# Mutations in a minibinder against Sphingomonas inositol monophosphatase

The binder covered a largely hydrophobic surface on a sequence from Sphingomonas inositol monophosphatase, made up of β-strands, adjoining loops and a short helix near the C-terminus. The starting design was a 90-residue minibinder with three helices.

Target sequence: MSQLLHLVFGGRVKDPMGLDFVDPSNLDVVGIFPDYASAEKAWRGAAQRTVDDAEMKYVVVHLHRLMEPTL

Starting binder: MSEKVKKVLSILEIIIVALRKAASQLEEELEEIEEEEEEEEESEEEKTIRRMLRQVRRIIRYLERIYRRVRRSGNASPYEEQIEEMFEEV

Predicted structure:
């Protein structure tokens, strides 16, 4: 029984083109969302609130792709 | 250890840490709801949160298994595409 779960989190990164977070123990976990629309809205909100901090990066992780290798 | 293996292990660790924090947030939310209701029957909200928490815990265990396999074998190739696809939908 799988859900289409999306994780949204962010944190300070060493390289804006990568996922090398400076402090993995201090990530800003926005939440887990049941659909892409909710996750995207949360992602955009977090990115907007930190728009003037170029070192902060937020990502959407599609958890359902791990849980649902095939339909 | 190759750079690809190190990168895959680093990404897995970040996701696992983030998921553990998310699970803790869900656990706290669930505790607040149970405290307010304190009845024998679960609400629909409680059922939804428990279902999400169960799925998050499954994912954590799965990622931890992948982490151990990649670290032990030194081979990340079976998982590279899957991990990259998780992030590229934005």
């Amino acid at each position: 029984m799988s859900q289409l779960l999306h994780l949204v989190f962010g944190g300070r990164v060493k390289d804006p083109m990568g996922l090398d977070f400076v402090d993995p123990s201090n990530l800003d976990v926005v939440g887990i969302f049941p659909d892409y629309a909710s996750a995207e809205k949360a992602w955009r909100g977090a990115a907007q609130r930190t728009v003037d901090d170029a070192e902060m990066k937020y990502v959407v992780v599609h958890l359902h792709r791990l849980m649902e290798p095939t339909l | 250890m190759s750079e690809k293996v190190k990168k895959v292990l680093s990404i897995l660790e970040i996701i696992i840490v983030a998921l553990r924090k998310a699970a803790s947030q869900l656990e706290e939310e669930l505790e607040e709801i149970e405290e307010e209701e304190e009845e024998e029957e679960e609400s629909e909200e409680e059922k939804t949160i428990r279902r999400m928490l169960r799925q998050v815990r499954r994912i954590i265990r799965y990622l931890e298994r992948i982490y151990r396999r990649v670290r032990r074998s030194g081979n990340a190739s079976p998982y590279e595409e899957q991990i990259e696809e998780m992030f590229e939908e934005v």

All structures and binding effects were computed, and none was measured. Each variant was built on and compared with the template, the best design up to that point. Mutations always refer to the binder.

## A18Y/I59V

Predicted binding fell sharply with A18Y/I59V. In the template, A18 of helix 1 lay against target F9, and I59 of helix 2 against target L63 and M67. The variant could not be placed reliably, so its contacts were unknown. Tyrosine may have been too bulky for the alanine's site.

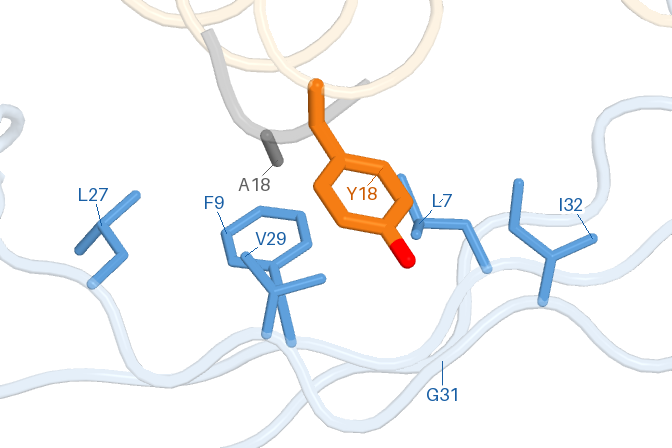
A18Y near target L7, F9, L27 and V29, with the old side chain gray, the new one orange and target residues blue. These views use one predicted model apiece and draw its polar contacts as dashes; the text goes by what most predictions agree on, which may be fewer bonds.

## I59T/E85D

With I59T/E85D, modelled binding persisted essentially unchanged. The smaller, still β-branched threonine reached target L63 and M67. In helix 3, D85 kept the backbone hydrogen bond to target R65, an interaction that does not require a long side chain.

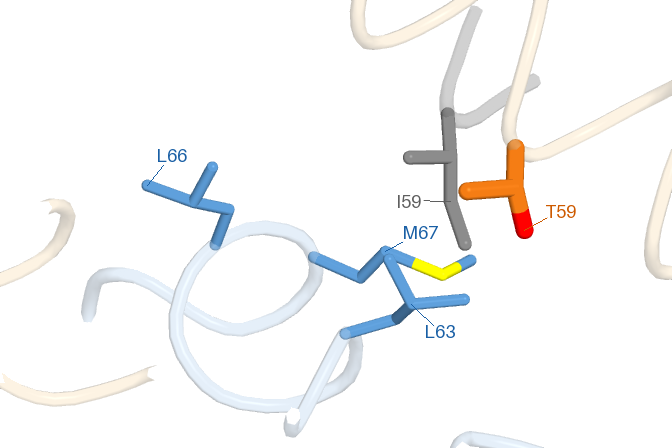
I59T beside target L63, L66 and M67.

## Q82L/E89G

Predicted affinity for Q82L/E89G stayed about the same. Leucine in helix 3 settled against target L66, which glutamine had only grazed. Tail residue 89 contributed little in either form, and binder V90 left target W43, possibly offsetting the added packing.

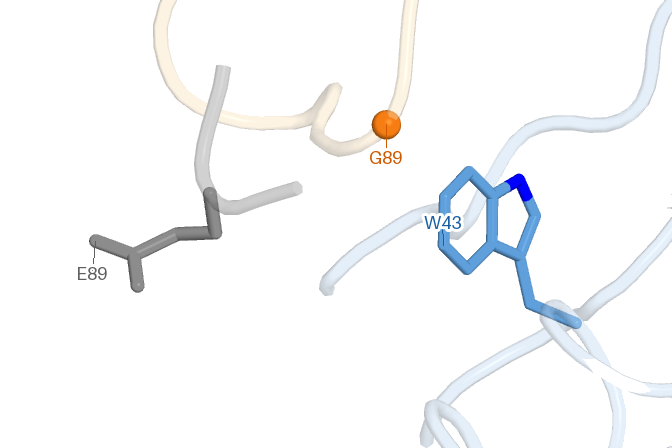
E89G near target W43, with the old binder superimposed on the new pose.

## K21W/Q25V

K21W/Q25V reduced predicted affinity. In helix 1, K21 and Q25 had hydrogen-bonded to the backbone of target L27 and V29, respectively. Tryptophan retained only packing on V29, and valine made no lasting contact. Losing both polar links to the strand and its preceding loop probably contributed.

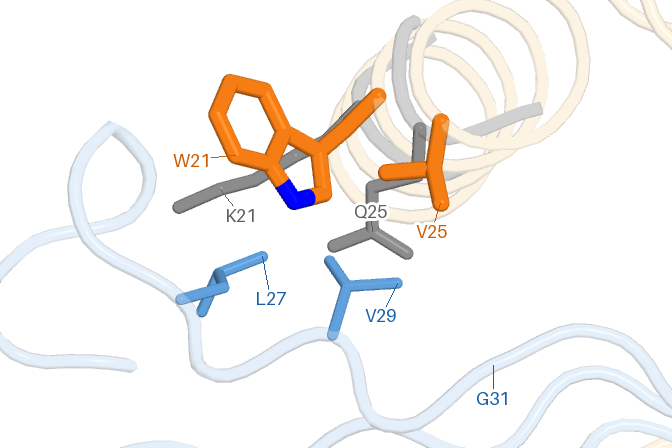
K21W and Q25V beside target L27, V29 and G31.

## V17L/L63R/E89D

For a binder carrying V17L/L63R/E89D, computed affinity held steady. L17 gained packing on target P24. Arginine at position 63 of helix 2 still lay against target L66 and added hydrogen bonds to the backbone of target L63, R65 and L66. D89 formed a salt bridge with target K57. Why these additions brought no benefit was unclear.

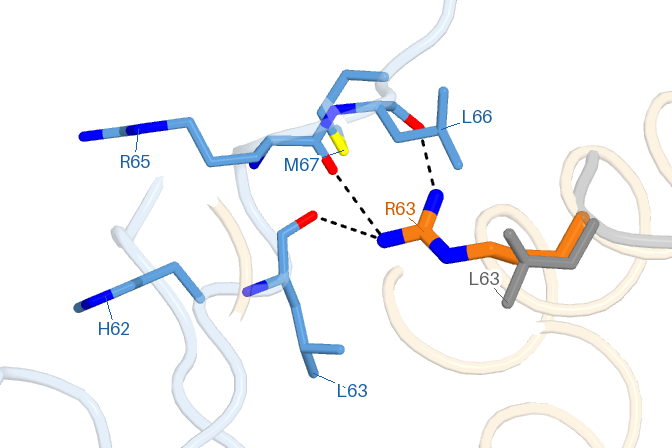
L63R beside target L63, R65, L66 and M67.

## L19I/V56I/Q82I

L19I/V56I/Q82I moved predicted binding in neither direction. Isoleucine at position 19 of helix 1 kept target L63 but lost target L7. I56 of helix 2 covered target I32 as valine had, and position 82 remained peripheral. The hydrophobic patch appeared to tolerate modest changes in aliphatic shape.

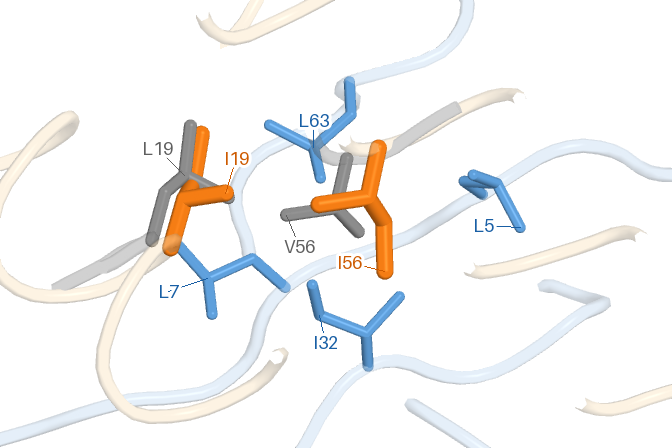
L19I and V56I among target L5, L7, I32 and L63.

## Q82D/E85K

After Q82D/E85K, modelled binding was much as before. D82 only brushed target L66, while K85 lost the backbone hydrogen bond to target R65. That bond seemed dispensable in this template.

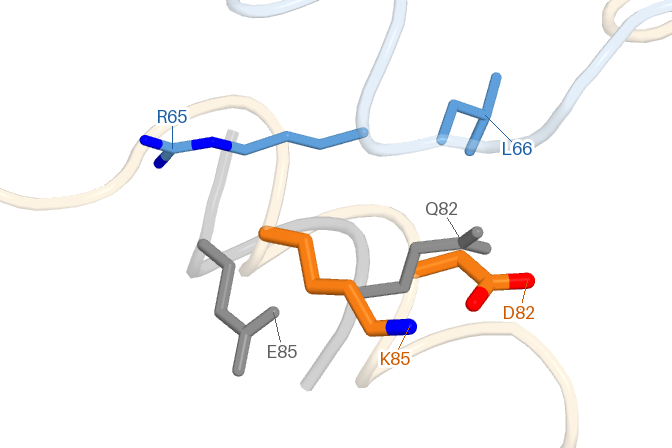
Q82D and E85K near target R65 and L66.

## R58M/E89N

Predicted affinity for R58M/E89N remained level. Methionine in helix 2 skimmed target M67, as arginine had, and N89 made only a glancing contact with target V59. Both sites apparently lay too far out to matter much.

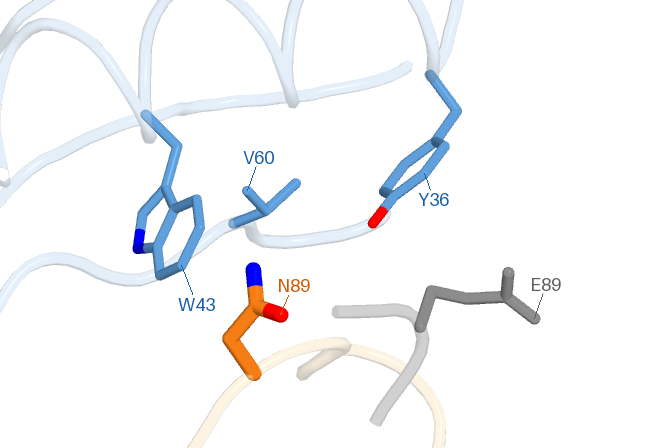
E89N near target Y36, W43 and V60, with the old binder superimposed on the new pose.

## L19N/L63P

L19N/L63P lowered predicted affinity. Binder L19 had rested on target L7 and L63, whereas the polar asparagine scarcely reached them. Proline preserved the contact with target L66, but it lacks a backbone NH and may have strained helix 2. Either mutation could have been responsible.

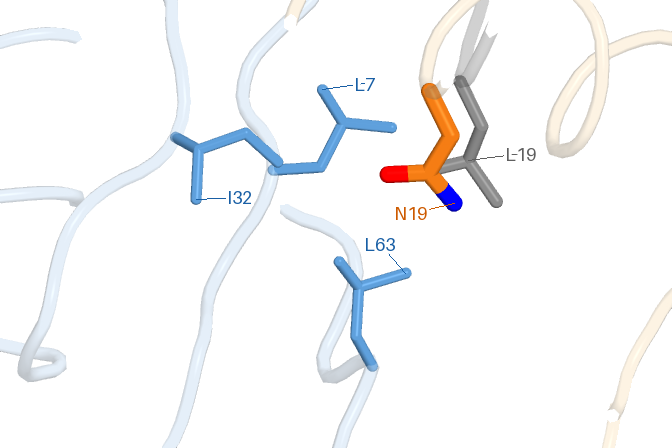
L19N beside target L7, I32 and L63.

## V17I/F87Y

With V17I/F87Y, computed affinity rose, and this variant became the template. The larger I17 packed against target P24, which valine had hardly reached. Y87 of helix 3 retained target L19 and V61 but lost V59. Binder I14 gained target L27, and binder I15 gained target F9 and V61. Closer seating of helix 1 may have helped, although V17L had reached the same proline in a neutral variant.

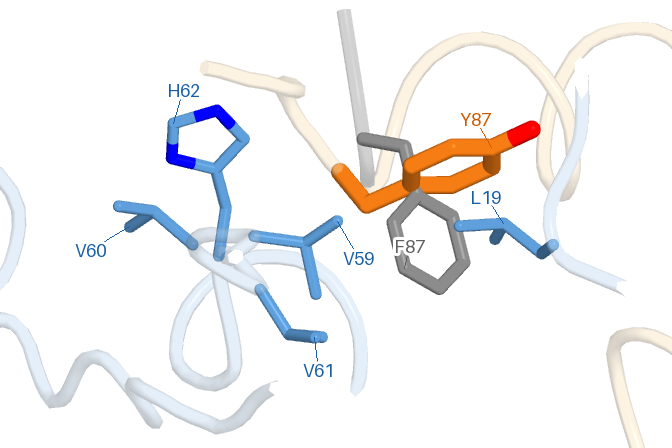
F87Y beside target L19, V59 and V61.

## I11L/A22G/Y87F

Predicted binding moved upward with I11L/A22G/Y87F, which was carried forward. L11 of helix 1 reached target L19, where isoleucine had made no steady contact. The restored F87 touched target F9 and V59 as well as L19 and V61, so the tyrosine hydroxyl was evidently not required.

Glycine gave up most of A22's packing on target I32 but may have let helix 1 approach more closely. Consistent with this, binder A18 gained target L7, and binder K21 and Q25 gained hydrogen bonds to the backbone of target S25 and V29, respectively.

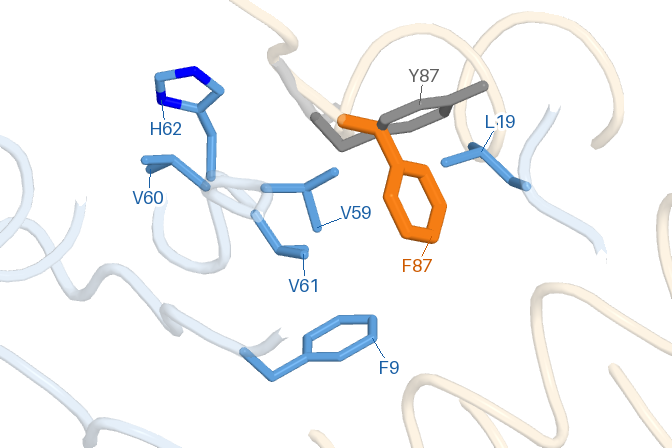
Y87F beside target F9, L19, V59 and V61.

## M52K/Q55L/M86N

Under M52K/Q55L/M86N, modelled binding weakened. M52 of helix 2 had spanned target L5, I32, F33 and P34, whereas lysine engaged only I32, adding a hydrogen bond to its backbone. L55 kept target L5 and exchanged M67 for Q3. N86 of helix 3 preserved the main-chain hydrogen bond with target H62 and touched R65 and L66, but lost V61. Replacing two methionines with polar residues probably left hydrophobic surface poorly covered.

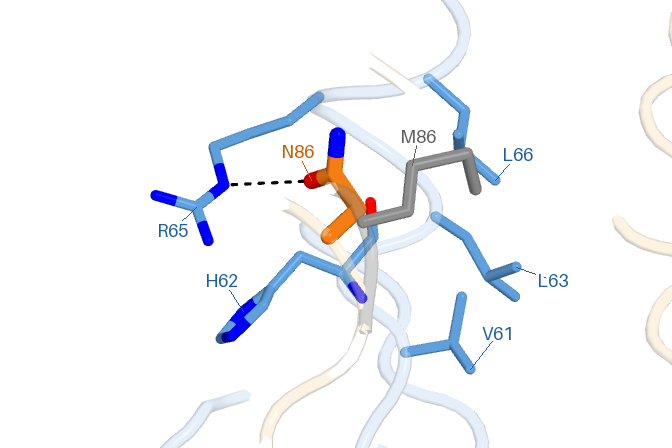
M86N beside target V61, H62, R65 and L66.

## A18F/V90L

Predicted affinity for A18F/V90L dropped steeply. Phenylalanine added target L27 and V29 to the alanine's contacts with L7 and F9, and the terminal L90 added target R44 to W43. However, binder I14 and I17 both lost target P24, suggesting that the ring displaced helix 1. Together with the A18Y variant, this pointed to a size limit at position 18, although neither mutation was tested alone.

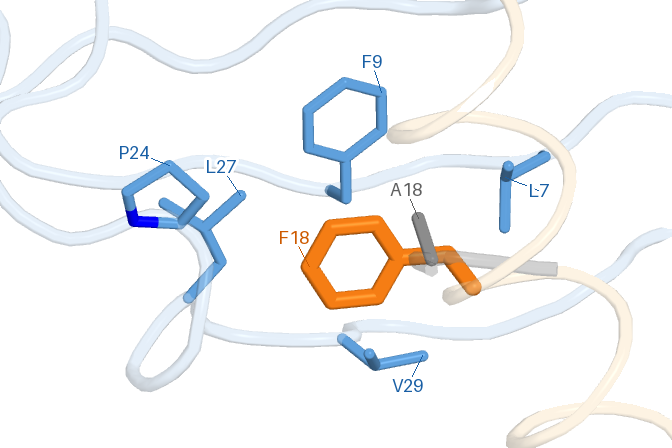
A18F among target L7, F9, P24, L27 and V29.

## K7R/Q25M/R51M

K7R/Q25M/R51M was neutral for predicted affinity. Position 7 stayed off the interface, and M51 of helix 2 lay against target Q3 as arginine had. M25 replaced the hydrogen bond to target V29 with packing on that residue. Unlike the earlier valine, methionine was apparently long enough to maintain contact.

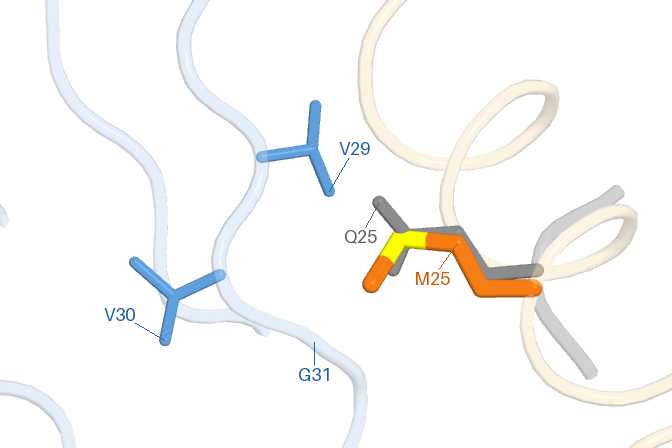
Q25M beside target V29, V30 and G31.

## M52F/I59V

For a binder carrying M52F/I59V, computed affinity held roughly constant. F52 covered target L5, I32, F33 and P34 as methionine had, consistent with a preference for a large hydrophobic residue. V59 kept target L63 but lost M67. Its tolerance here further implicated A18Y in the first variant's decline.

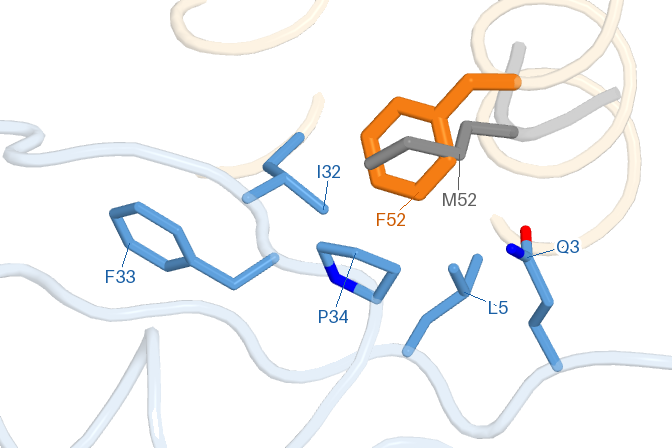
M52F beside target L5, I32, F33 and P34.

## Y62K/E85R

Predicted binding shifted upward with Y62K/E85R, which became the template. K62 of helix 2 kept the tyrosine's packing on target L66 and added a hydrogen bond to its backbone. E85 had only grazed target R65 in this template, whereas R85 made a backbone hydrogen bond to it and a salt bridge with target E68. Binder E88 also gained a backbone hydrogen bond to target H62. Long basic side chains seemed to suit this helix end, though the earlier E85K variant showed that positive charge at position 85 did not guarantee a gain.

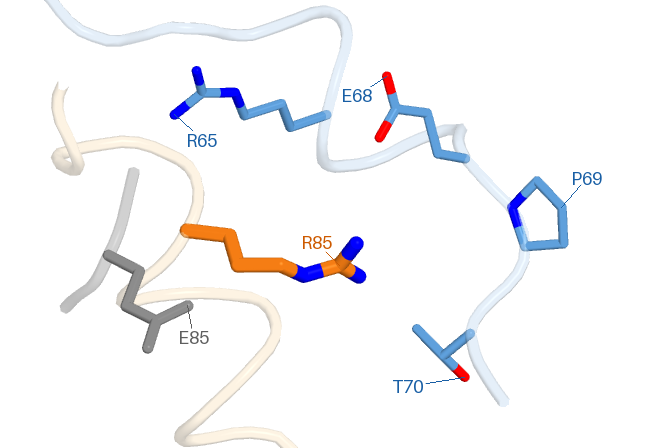
E85R near target R65, E68, P69 and T70.

## I14V/Q82K

With I14V/Q82K, modelled binding showed no clear change. The smaller V14 of helix 1 still contacted target F9, F21 and P24. K82 kept the glutamine's packing and backbone hydrogen bond at target L66, and added hydrogen bonds to the target's E68 backbone and T70. The smaller valine may have offset these additions.

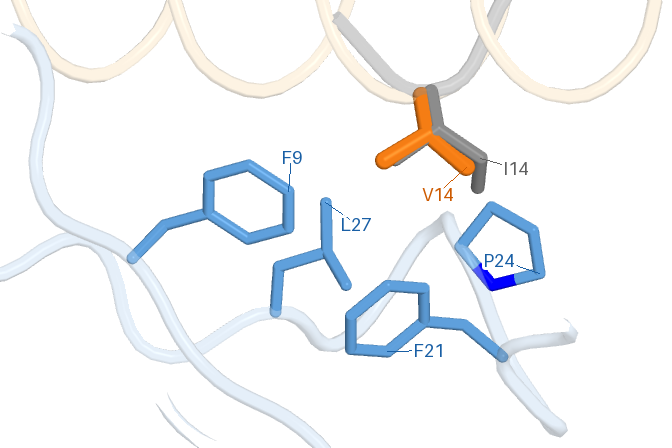
I14V beside target F9, F21, P24 and L27.

## Q55E/Q82K/V90Q

Predicted affinity for Q55E/Q82K/V90Q went up, and the variant was retained. E55 lay on target L5 as glutamine had, and position 90 remained marginal near target R65. K82 packed on target L66, trading the hydrogen bond there for bonds to the target's E68 backbone and T70. Binder R51 gained a backbone hydrogen bond to target Q3. Since Q82K had also appeared in a neutral variant, the gain could not be assigned to it alone.

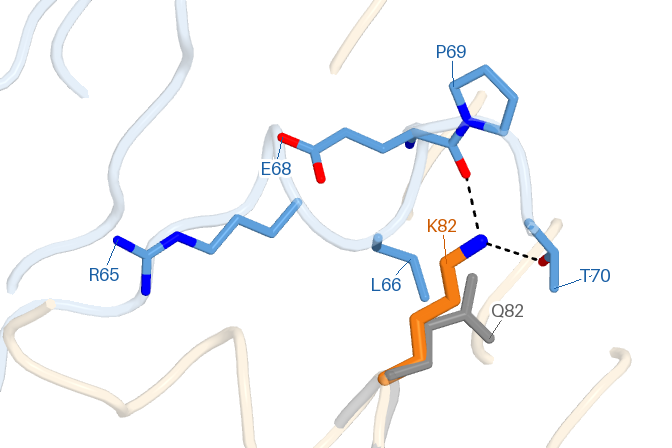
Q82K beside target L66, E68 and T70.

## Final design and target preferences

The best design carried I11L/V17I/A22G/Q55E/Y62K/Q82K/E85R/V90Q. It had a confidently modelled interface and was predicted to bind far better than the starting design.

Final binder: MSEKVKKVLSLLEIIIIALRKGASQLEEELEEIEEEEEEEEESEEEKTIRRMLREVRRIIRKLERIYRRVRRSGNASPYEEKIERMFEEQ

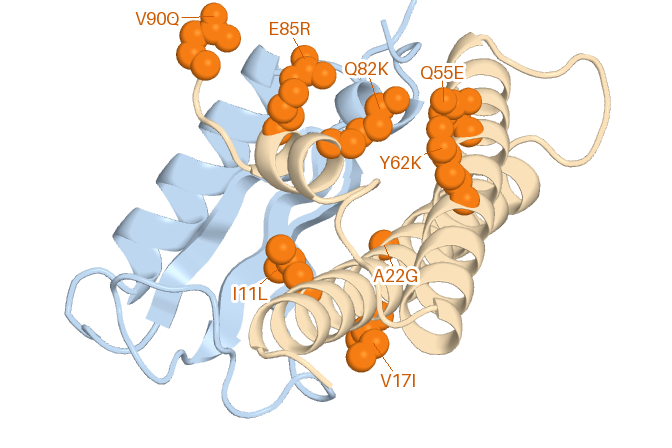
The final complex, with the target pale blue, the binder pale orange and side chains that differ from the start as orange spheres.

The predictions favored a hydrophobic center with a small residue at binder position 18, facing target L7 and F9. Around it, they favored aliphatic residues at binder positions 11, 14, 17 and 19, covering target L19, F21, P24 and L63. Binder position 52 suited methionine or phenylalanine over target L5, I32, F33 and P34, while binder M86 and F87 covered target V61.

At the edges, the predictions favored long side chains at binder positions 21 and 25, able to reach the target's S25–V29 stretch. Lysine or arginine at binder positions 62, 82 and 85 accompanied gains, forming polar contacts along target R65–T70. Binder positions 59 and 89 tolerated several substitutions.

The changes to avoid, each inferred from combined mutations, were aromatic residues at position 18, polar replacements at 19, 52 and 86, proline within helix 2, and removal of both hydrogen bonds from 21 and 25 together. Additional contacts alone did not reliably raise predicted affinity.